# Nanobody edits at a helix and loop site of an OmpA family protein

A histidine, set in a loop beside a helical face of small, aromatic and charged side chains, marks the site addressed here on a bacterial OmpA family protein.

Target sequence: MPDAATKLQIQELLNKIQDAYFDFARHTLRPDAETALRANSKTLSEIIQQYPDFRLTVEGYCDERGSDEFNMALGDARAKQAKDYLVSLGLPGGQLKTVSYGKEKQVCTEHDEDCWQKNRRAHLTQAQ

Starting nanobody sequence: EVQLVESGGGLVQAGGSLRLSCVASGITLGDNMVAWYRQPPGNERDWVATIYYEKTYYADSVKGRFTVSRDNAKNTLYLQMNSLEPEDTATYYCWDGDNEIWGQGTLVTVSS

Modelled complex:
């Protein structure tokens, strides 16, 4: 485990990380998602350069519509698209893993498009 | 030009088995996100199973009885259906999520 000062530095950099958003039932990256992931790659490269043991989890999420298992599949595809894009930008694939949460852990529970869009995302966090 | 064509449907007694095929032309299935859906008579189209790269996912109602697979050499998606029940009666459709195209469907009828 890194010391407390190092954890704070990593957390400050992680606070700059942006989510990648998706269209309904789609796993393909939108242009805005690619822009966010390019910015993320610069920040993540900085973290990895200073903390070579850093590991990243790419989490895939869906809105509430559809079955749990369908959304597990969709979340997995979203996480993999985001990971593969980061790897194409030069990040080391062996330090990135993917997880699907499907429609679990909703960040917004209203039944409207504004809310559903917030849930359709790939989220990047430090792996344990 | 770009098509998904399902086959293998038919009439089968409860407890029986069928294997559906979906042949793609004009595109390569490869590692695409491809799926089977079904539409029971008079009902909406329901998701059945998905394959993406090497991972497979199943609706609860078919888990343990159905197996989705693909043969990239034949550019074909399969659905092996075992232990068929009358509620499995439906038109089965192939879907490619990367290209957003549907097949024409193949009818499966399960008699009691």

Residues are numbered sequentially along each chain, without an antibody numbering scheme. All structures and effects on binding were computed, and none has been tested experimentally.

At the start, the nanobody's CDR2 and framework Trp47 lay against the target's helical face, from Glu69 to Lys80. Its CDR3 reached the target's loop residues Arg26 and His27, and Met33 of CDR1 spanned loop and helix. Each variant was made from the best design so far and compared with it.

## 1. Tyr52Gln and Glu100Thr

For predicted binding, Tyr52Gln with Glu100Thr was very harmful. Tyr52 in CDR2 had rested on the target's Ala77 and Lys80, while Glu100 in CDR3 had formed a salt bridge with its Arg26. The variant gave up both an aromatic ring and a negative charge and could not be placed reliably; either loss might have been responsible.

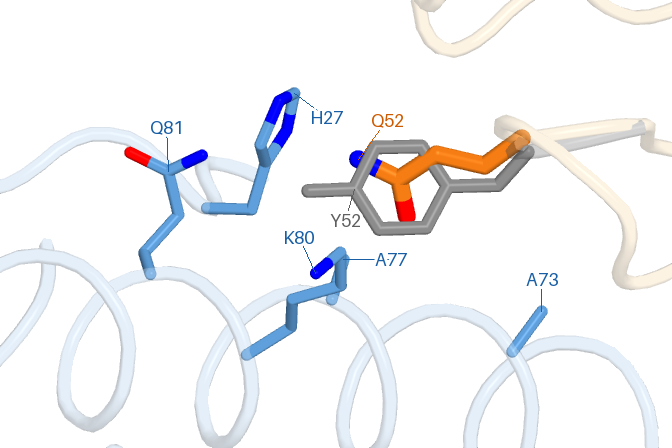
Tyr52Gln overlaid on the earlier pose, with the old side chain gray, the new one orange and the target's His27, Ala73, Ala77, Lys80 and Gln81 blue. Only one of the repeated predictions is pictured each time, with dashes for its possible hydrogen bonds; some don't hold up in repeat predictions, and the text doesn't count them.

## 2. Tyr53Gln and Glu100Asp

The Tyr53Gln and Glu100Asp variant had modeled binding on par with the starting design. Gln53 in CDR2 only grazed the target's Lys80, where tyrosine had packed, but the shorter Asp100 kept the salt bridge to Arg26. The nanobody's Tyr58 backbone also gained a hydrogen bond to the target's Glu69. Neither edit was kept.

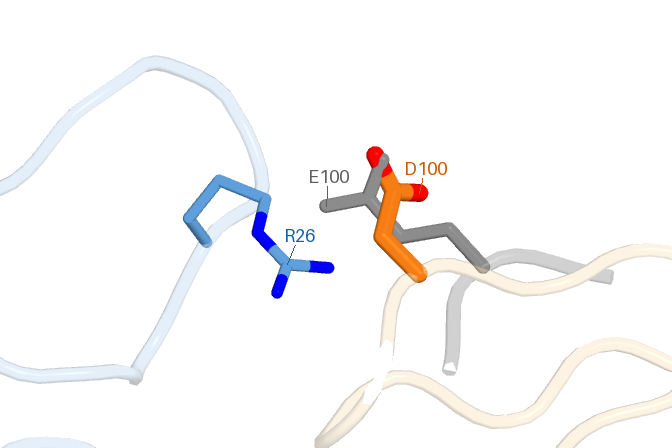
Glu100Asp beside the target's Arg26.

## 3. Tyr57Phe

Tyr57Phe greatly weakened predicted binding. This CDR2 tyrosine had lain across the target's Glu69, Met72, Ala73 and Asp76, hydrogen bonding to Asp76. Phenylalanine lacks only the hydroxyl, so the absence of a trustworthy pose suggested that a polar tip mattered near these acidic residues.

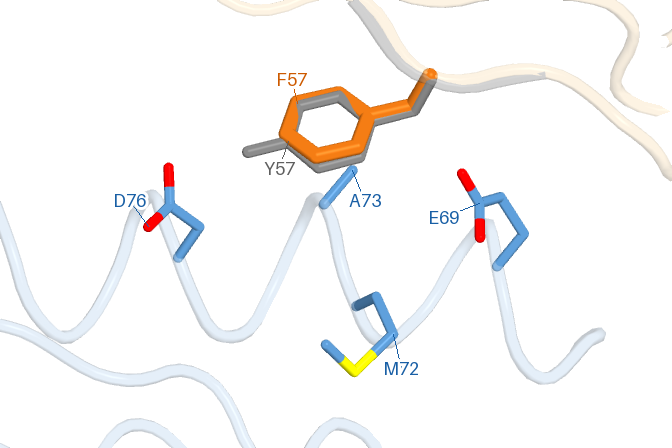
Tyr57Phe overlaid on the earlier pose, with the target's Glu69, Met72, Ala73 and Asp76.

## 4. Asp98Leu

As far as computed binding went, Asp98Leu was severely detrimental. Asp98 in CDR3 had hydrogen bonded to the target's His27. Leucine is similar in shape but its side chain cannot form that bond, which may explain why no dependable complex emerged.

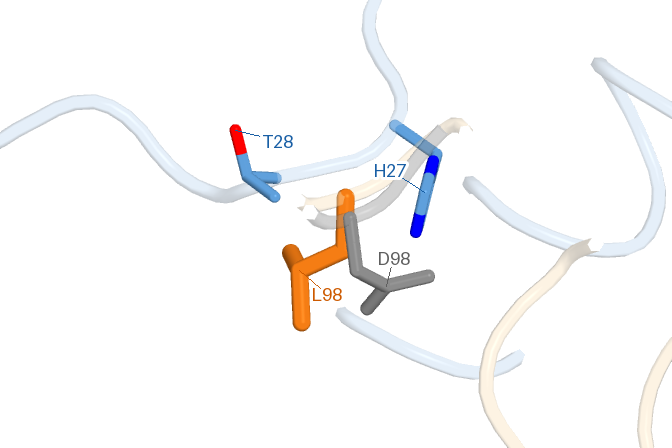
Asp98Leu overlaid on the earlier pose, near the target's His27 and Thr28.

## 5. Asp98Arg

Asp98Arg probably impaired binding badly, according to the prediction. A long, positive side chain replaced the short acid that had engaged the target's His27, and the pose became uncertain. Arginine cannot accept a hydrogen bond as aspartate does, and might also have been repelled by the target's Arg26.

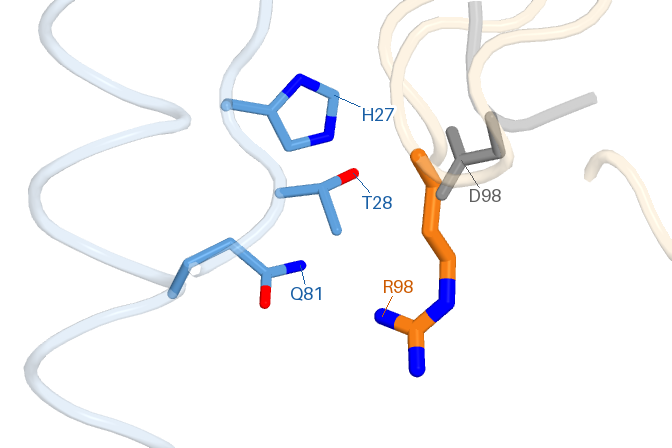
Asp98Arg with the target's His27, Thr28 and Gln81.

## 6. Tyr58Gly and Asp98Ser

In the Tyr58Gly and Asp98Ser variant, predicted recognition of the target was far poorer. Tyr58 in CDR2 had only brushed the target's Glu69, but glycine could have loosened the backbone. Serine offered the target's His27 a shorter, uncharged partner. No reliable pose resulted, and the two effects could not be separated.

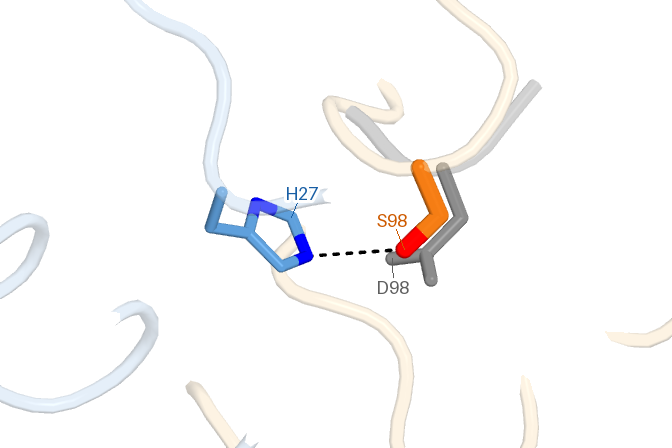
Asp98Ser near the target's His27.

## 7. Tyr53Phe and Tyr57Phe

For modeled binding, Tyr53Phe with Tyr57Phe was harmful. Both rings lost their hydroxyls, one beside the target's Lys80 and the other at its Asp76, and the placement was again doubtful. The decline was smaller than with Tyr57Phe alone, for reasons the contacts did not reveal.

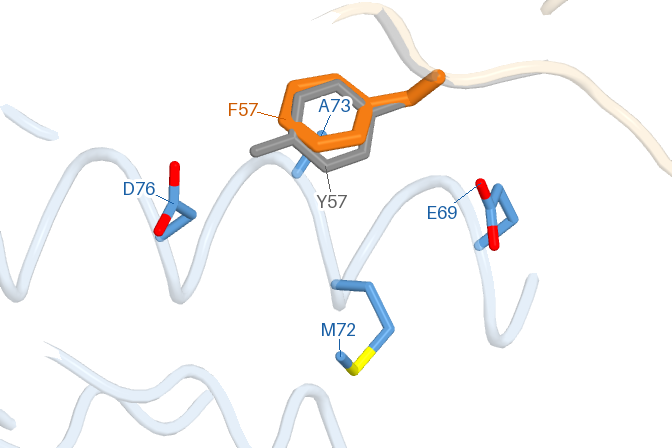
Tyr57Phe overlaid on the earlier pose, among the target's Glu69, Met72, Ala73 and Asp76.

## 8. Lys55Tyr

The Lys55Tyr variant was expected to bind much more weakly than the starting design. Lys55 in CDR2 had packed against the target's Asp76 and formed a salt bridge with it. Neutral tyrosine yielded no convincing pose, consistent with a need for positive charge here.

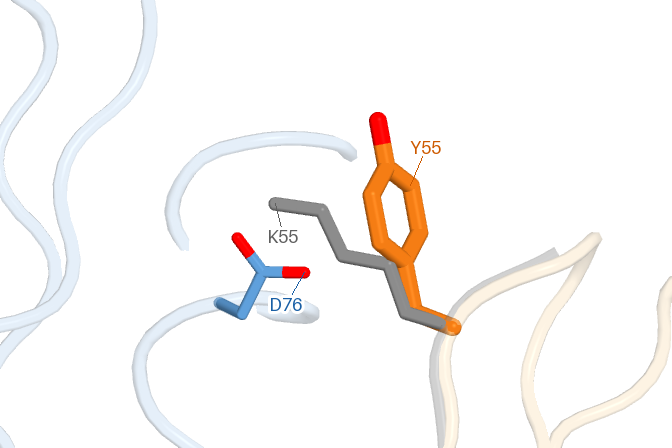
Lys55Tyr overlaid on the earlier pose, beside the target's Asp76.

## 9. Tyr52Arg and Gly97Leu

Tyr52Arg with Gly97Leu sharply weakened computed binding. Arginine put a positive charge where the ring had met the target's Ala77 and Lys80. Leucine added bulk in CDR3, where glycine had just touched the target's His27. Either repulsion or crowding could have explained the lack of a reliable pose.

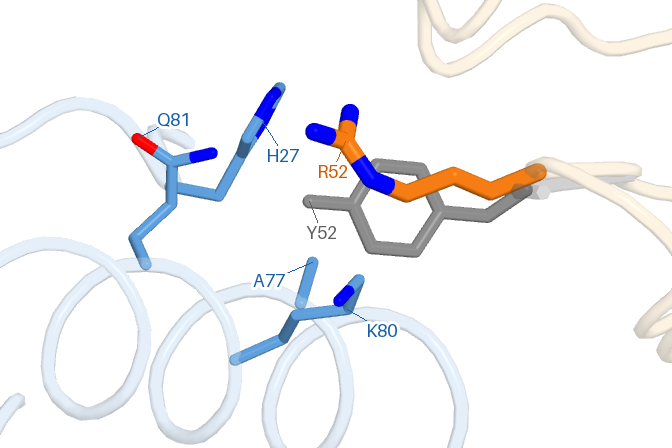
Tyr52Arg overlaid on the earlier pose, with the target's His27, Ala77, Lys80 and Gln81.

## 10. Asp98Tyr

In terms of predicted binding, Asp98Tyr was highly detrimental. Tyrosine can form hydrogen bonds, but its hydroxyl lies much farther from the backbone than the carboxylate that had met the target's His27. The pose was undefined, as with the other replacements here, suggesting that a compact acid suited this position.

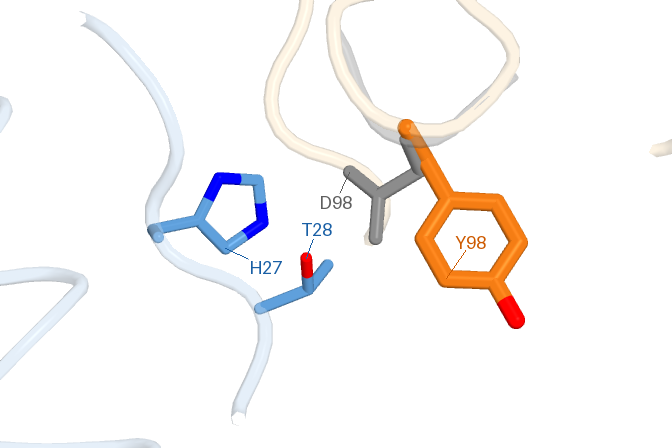
Asp98Tyr overlaid on the earlier pose, near the target's His27 and Thr28.

## 11. Tyr57Leu

Tyr57Leu was predicted to impair binding severely, and it gave no credible pose. Leucine offered a nonpolar surface for the target's Met72 and Ala73 but no partner for Glu69 or Asp76. As with phenylalanine, hydrophobic packing alone appeared insufficient.

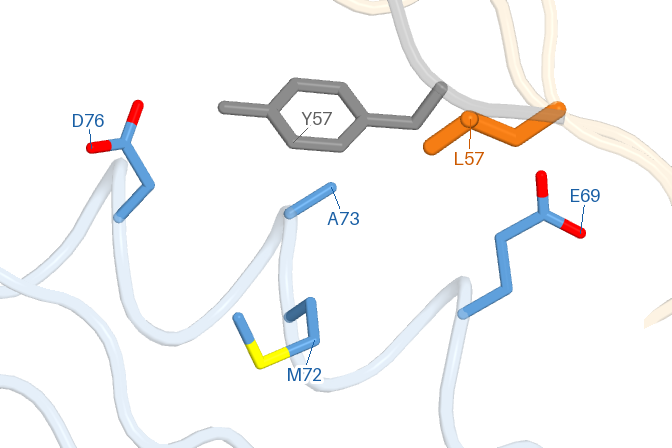
Tyr57Leu with the target's Glu69, Met72, Ala73 and Asp76.

## 12. Thr50Val and Glu100Asp

In the Thr50Val and Glu100Asp variant, modeled recognition of the target was better. Both edited contacts actually became lighter: Val50 in CDR2 scarcely met the target's Ala73, and Asp100 only grazed Arg26, without the salt bridge. However, the nanobody's Gly97 and Asp98 gained backbone hydrogen bonds to Arg26, and its Met33 now packed against the target's Phe70.

The benefit may have come from this reseating, although neither edit could be credited alone. Both were carried forward.

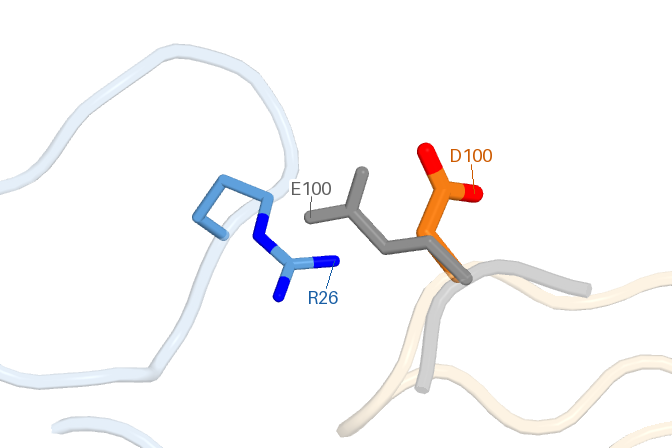
Glu100Asp next to the target's Arg26.

## 13. Tyr57Arg

For predicted binding, Tyr57Arg was beneficial. In the best design so far, Tyr57 packed only on the target's Met72 and Ala73 and no longer bonded to Asp76. Arginine kept that packing and added a salt bridge to Glu69, plausibly because it combines a long aliphatic stem with a charged tip.

The nanobody's Tyr52 also shifted, leaving the target's Ala77, Lys80 and Gln81 to pack on Ala73 and Asp76 and hydrogen bond to the latter. Arg57 was retained.

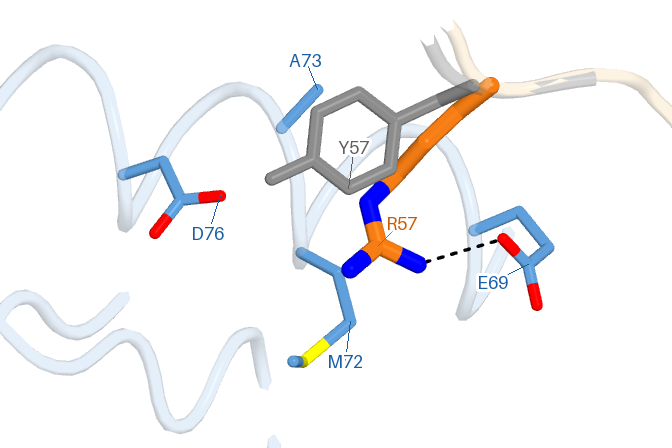
Tyr57Arg with the target's Glu69, Met72, Ala73 and Asp76.

## 14. Tyr52Trp and Asp100Tyr

The Tyr52Trp and Asp100Tyr variant had much weaker computed binding than the best design so far. Trp52 preserved the contacts with the target's Ala73 and Asp76 and added Ala77, while the nanobody's Tyr53 gained a hydrogen bond to the target's Asp84. Tyr100 packed on Arg26, but the backbone hydrogen bonds from Gly97 and Asp98 to that arginine disappeared. Their loss may have outweighed the added packing, though neither edit was isolated.

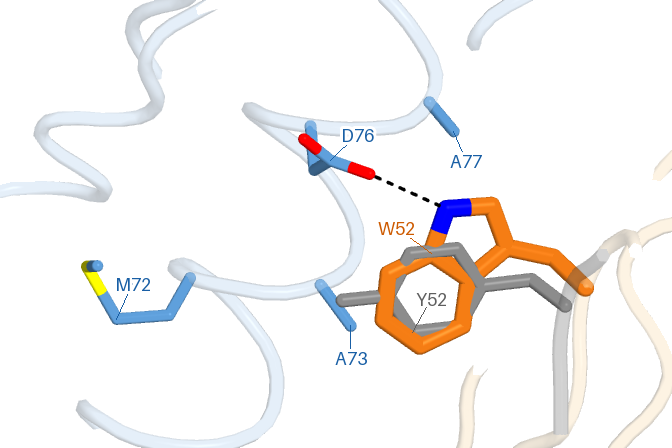
Tyr52Trp with the target's Met72, Ala73, Asp76 and Ala77.

## 15. Arg57Tyr and Asp100Tyr

Arg57Tyr with Asp100Tyr greatly weakened predicted binding and left no reliable pose. The edits removed the charge paired with the target's Glu69 and the acid near its Arg26. This sequence differed from variant 12 only by Tyr100, which suggested that the bulky, neutral ring was itself poorly tolerated.

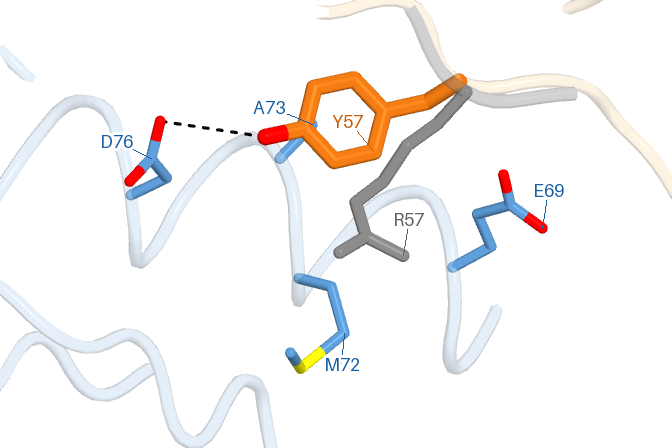
Arg57Tyr with the target's Glu69, Met72, Ala73 and Asp76.

## 16. Met33Phe

As far as modeled binding went, Met33Phe was beneficial. Methionine had packed against the target's His27, Phe70, Ala73 and Leu74. Phenylalanine kept these contacts and also reached Ala77, although the nanobody's Trp95 lost its contact with Phe70. The broad, rigid ring probably filled the largely nonpolar patch between loop and helix more fully. Phe33 was carried forward.

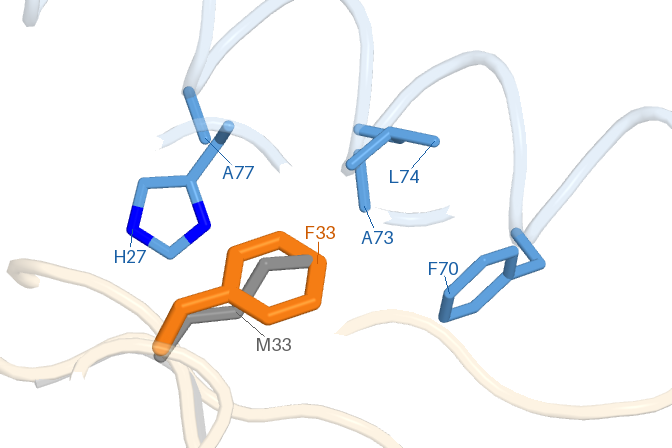
Met33Phe with the target's His27, Phe70, Ala73, Leu74 and Ala77.

## 17. Phe33Leu and Arg57Tyr

Phe33Leu with Arg57Tyr was expected to impair binding substantially. Leu33 touched only the target's His27, losing the helix altogether, and Tyr57 packed on Glu69 without a salt bridge. The nanobody's Lys63 also left Glu69, while its Tyr52 moved back to Ala77 and Lys80, giving up Ala73 and the hydrogen bond to Asp76. New packing of Val50 on the target's Phe70 evidently did not compensate. Both edits may have contributed, and neither was kept.

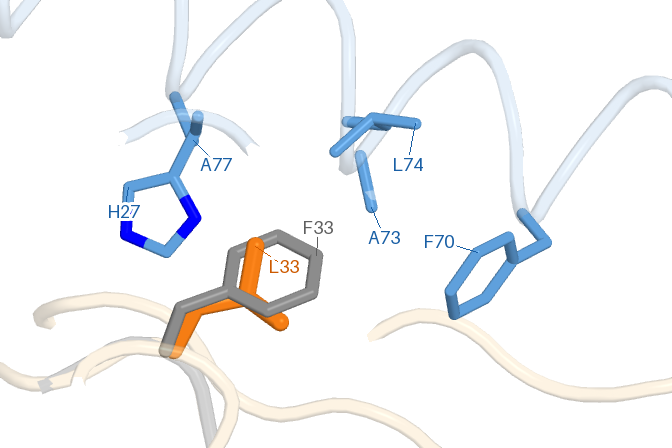
Phe33Leu with the target's His27, Phe70, Ala73, Leu74 and Ala77.

## The best design and what the target favors

Variant 16 was the best overall, carrying Met33Phe, Thr50Val, Tyr57Arg and Glu100Asp. It was predicted to bind far better than the starting design, with a confidently modeled interface.

Final nanobody sequence: EVQLVESGGGLVQAGGSLRLSCVASGITLGDNFVAWYRQPPGNERDWVAVIYYEKTRYADSVKGRFTVSRDNAKNTLYLQMNSLEPEDTATYYCWDGDNDIWGQGTLVTVSS

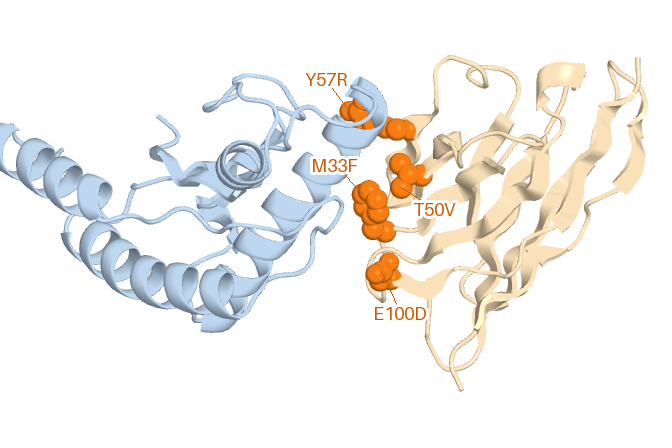
The final complex, with the target pale blue, the nanobody pale orange and the side chains that differ from the start as orange spheres.

The predictions favored a nonpolar center flanked by complementary charges. At the center, an aromatic ring at nanobody position 33 covered the target's His27, Phe70, Ala73, Leu74 and Ala77, with Trp47 alongside on Glu69 and Phe70. The acidic side of the helix favored positive partners: Lys55 paired with the target's Asp76, and Arg57 and framework Lys63 with Glu69. Tyr52 added packing and a hydrogen bond at Asp76, while Tyr53, on Ala77 and Lys80, seemed more replaceable.

The target's loop favored an acidic CDR3. Asp98 bonded to His27, Asp100 formed a salt bridge with Arg26 in the final model, and the backbone of Gly97 and Asp98 also held Arg26.

The predictions argued against replacing Asp98, putting tyrosine at 55 or 100, or using a purely nonpolar side chain at 57. Replacements of Tyr52 and leucine at 33 also fared poorly, but were tested only alongside other edits.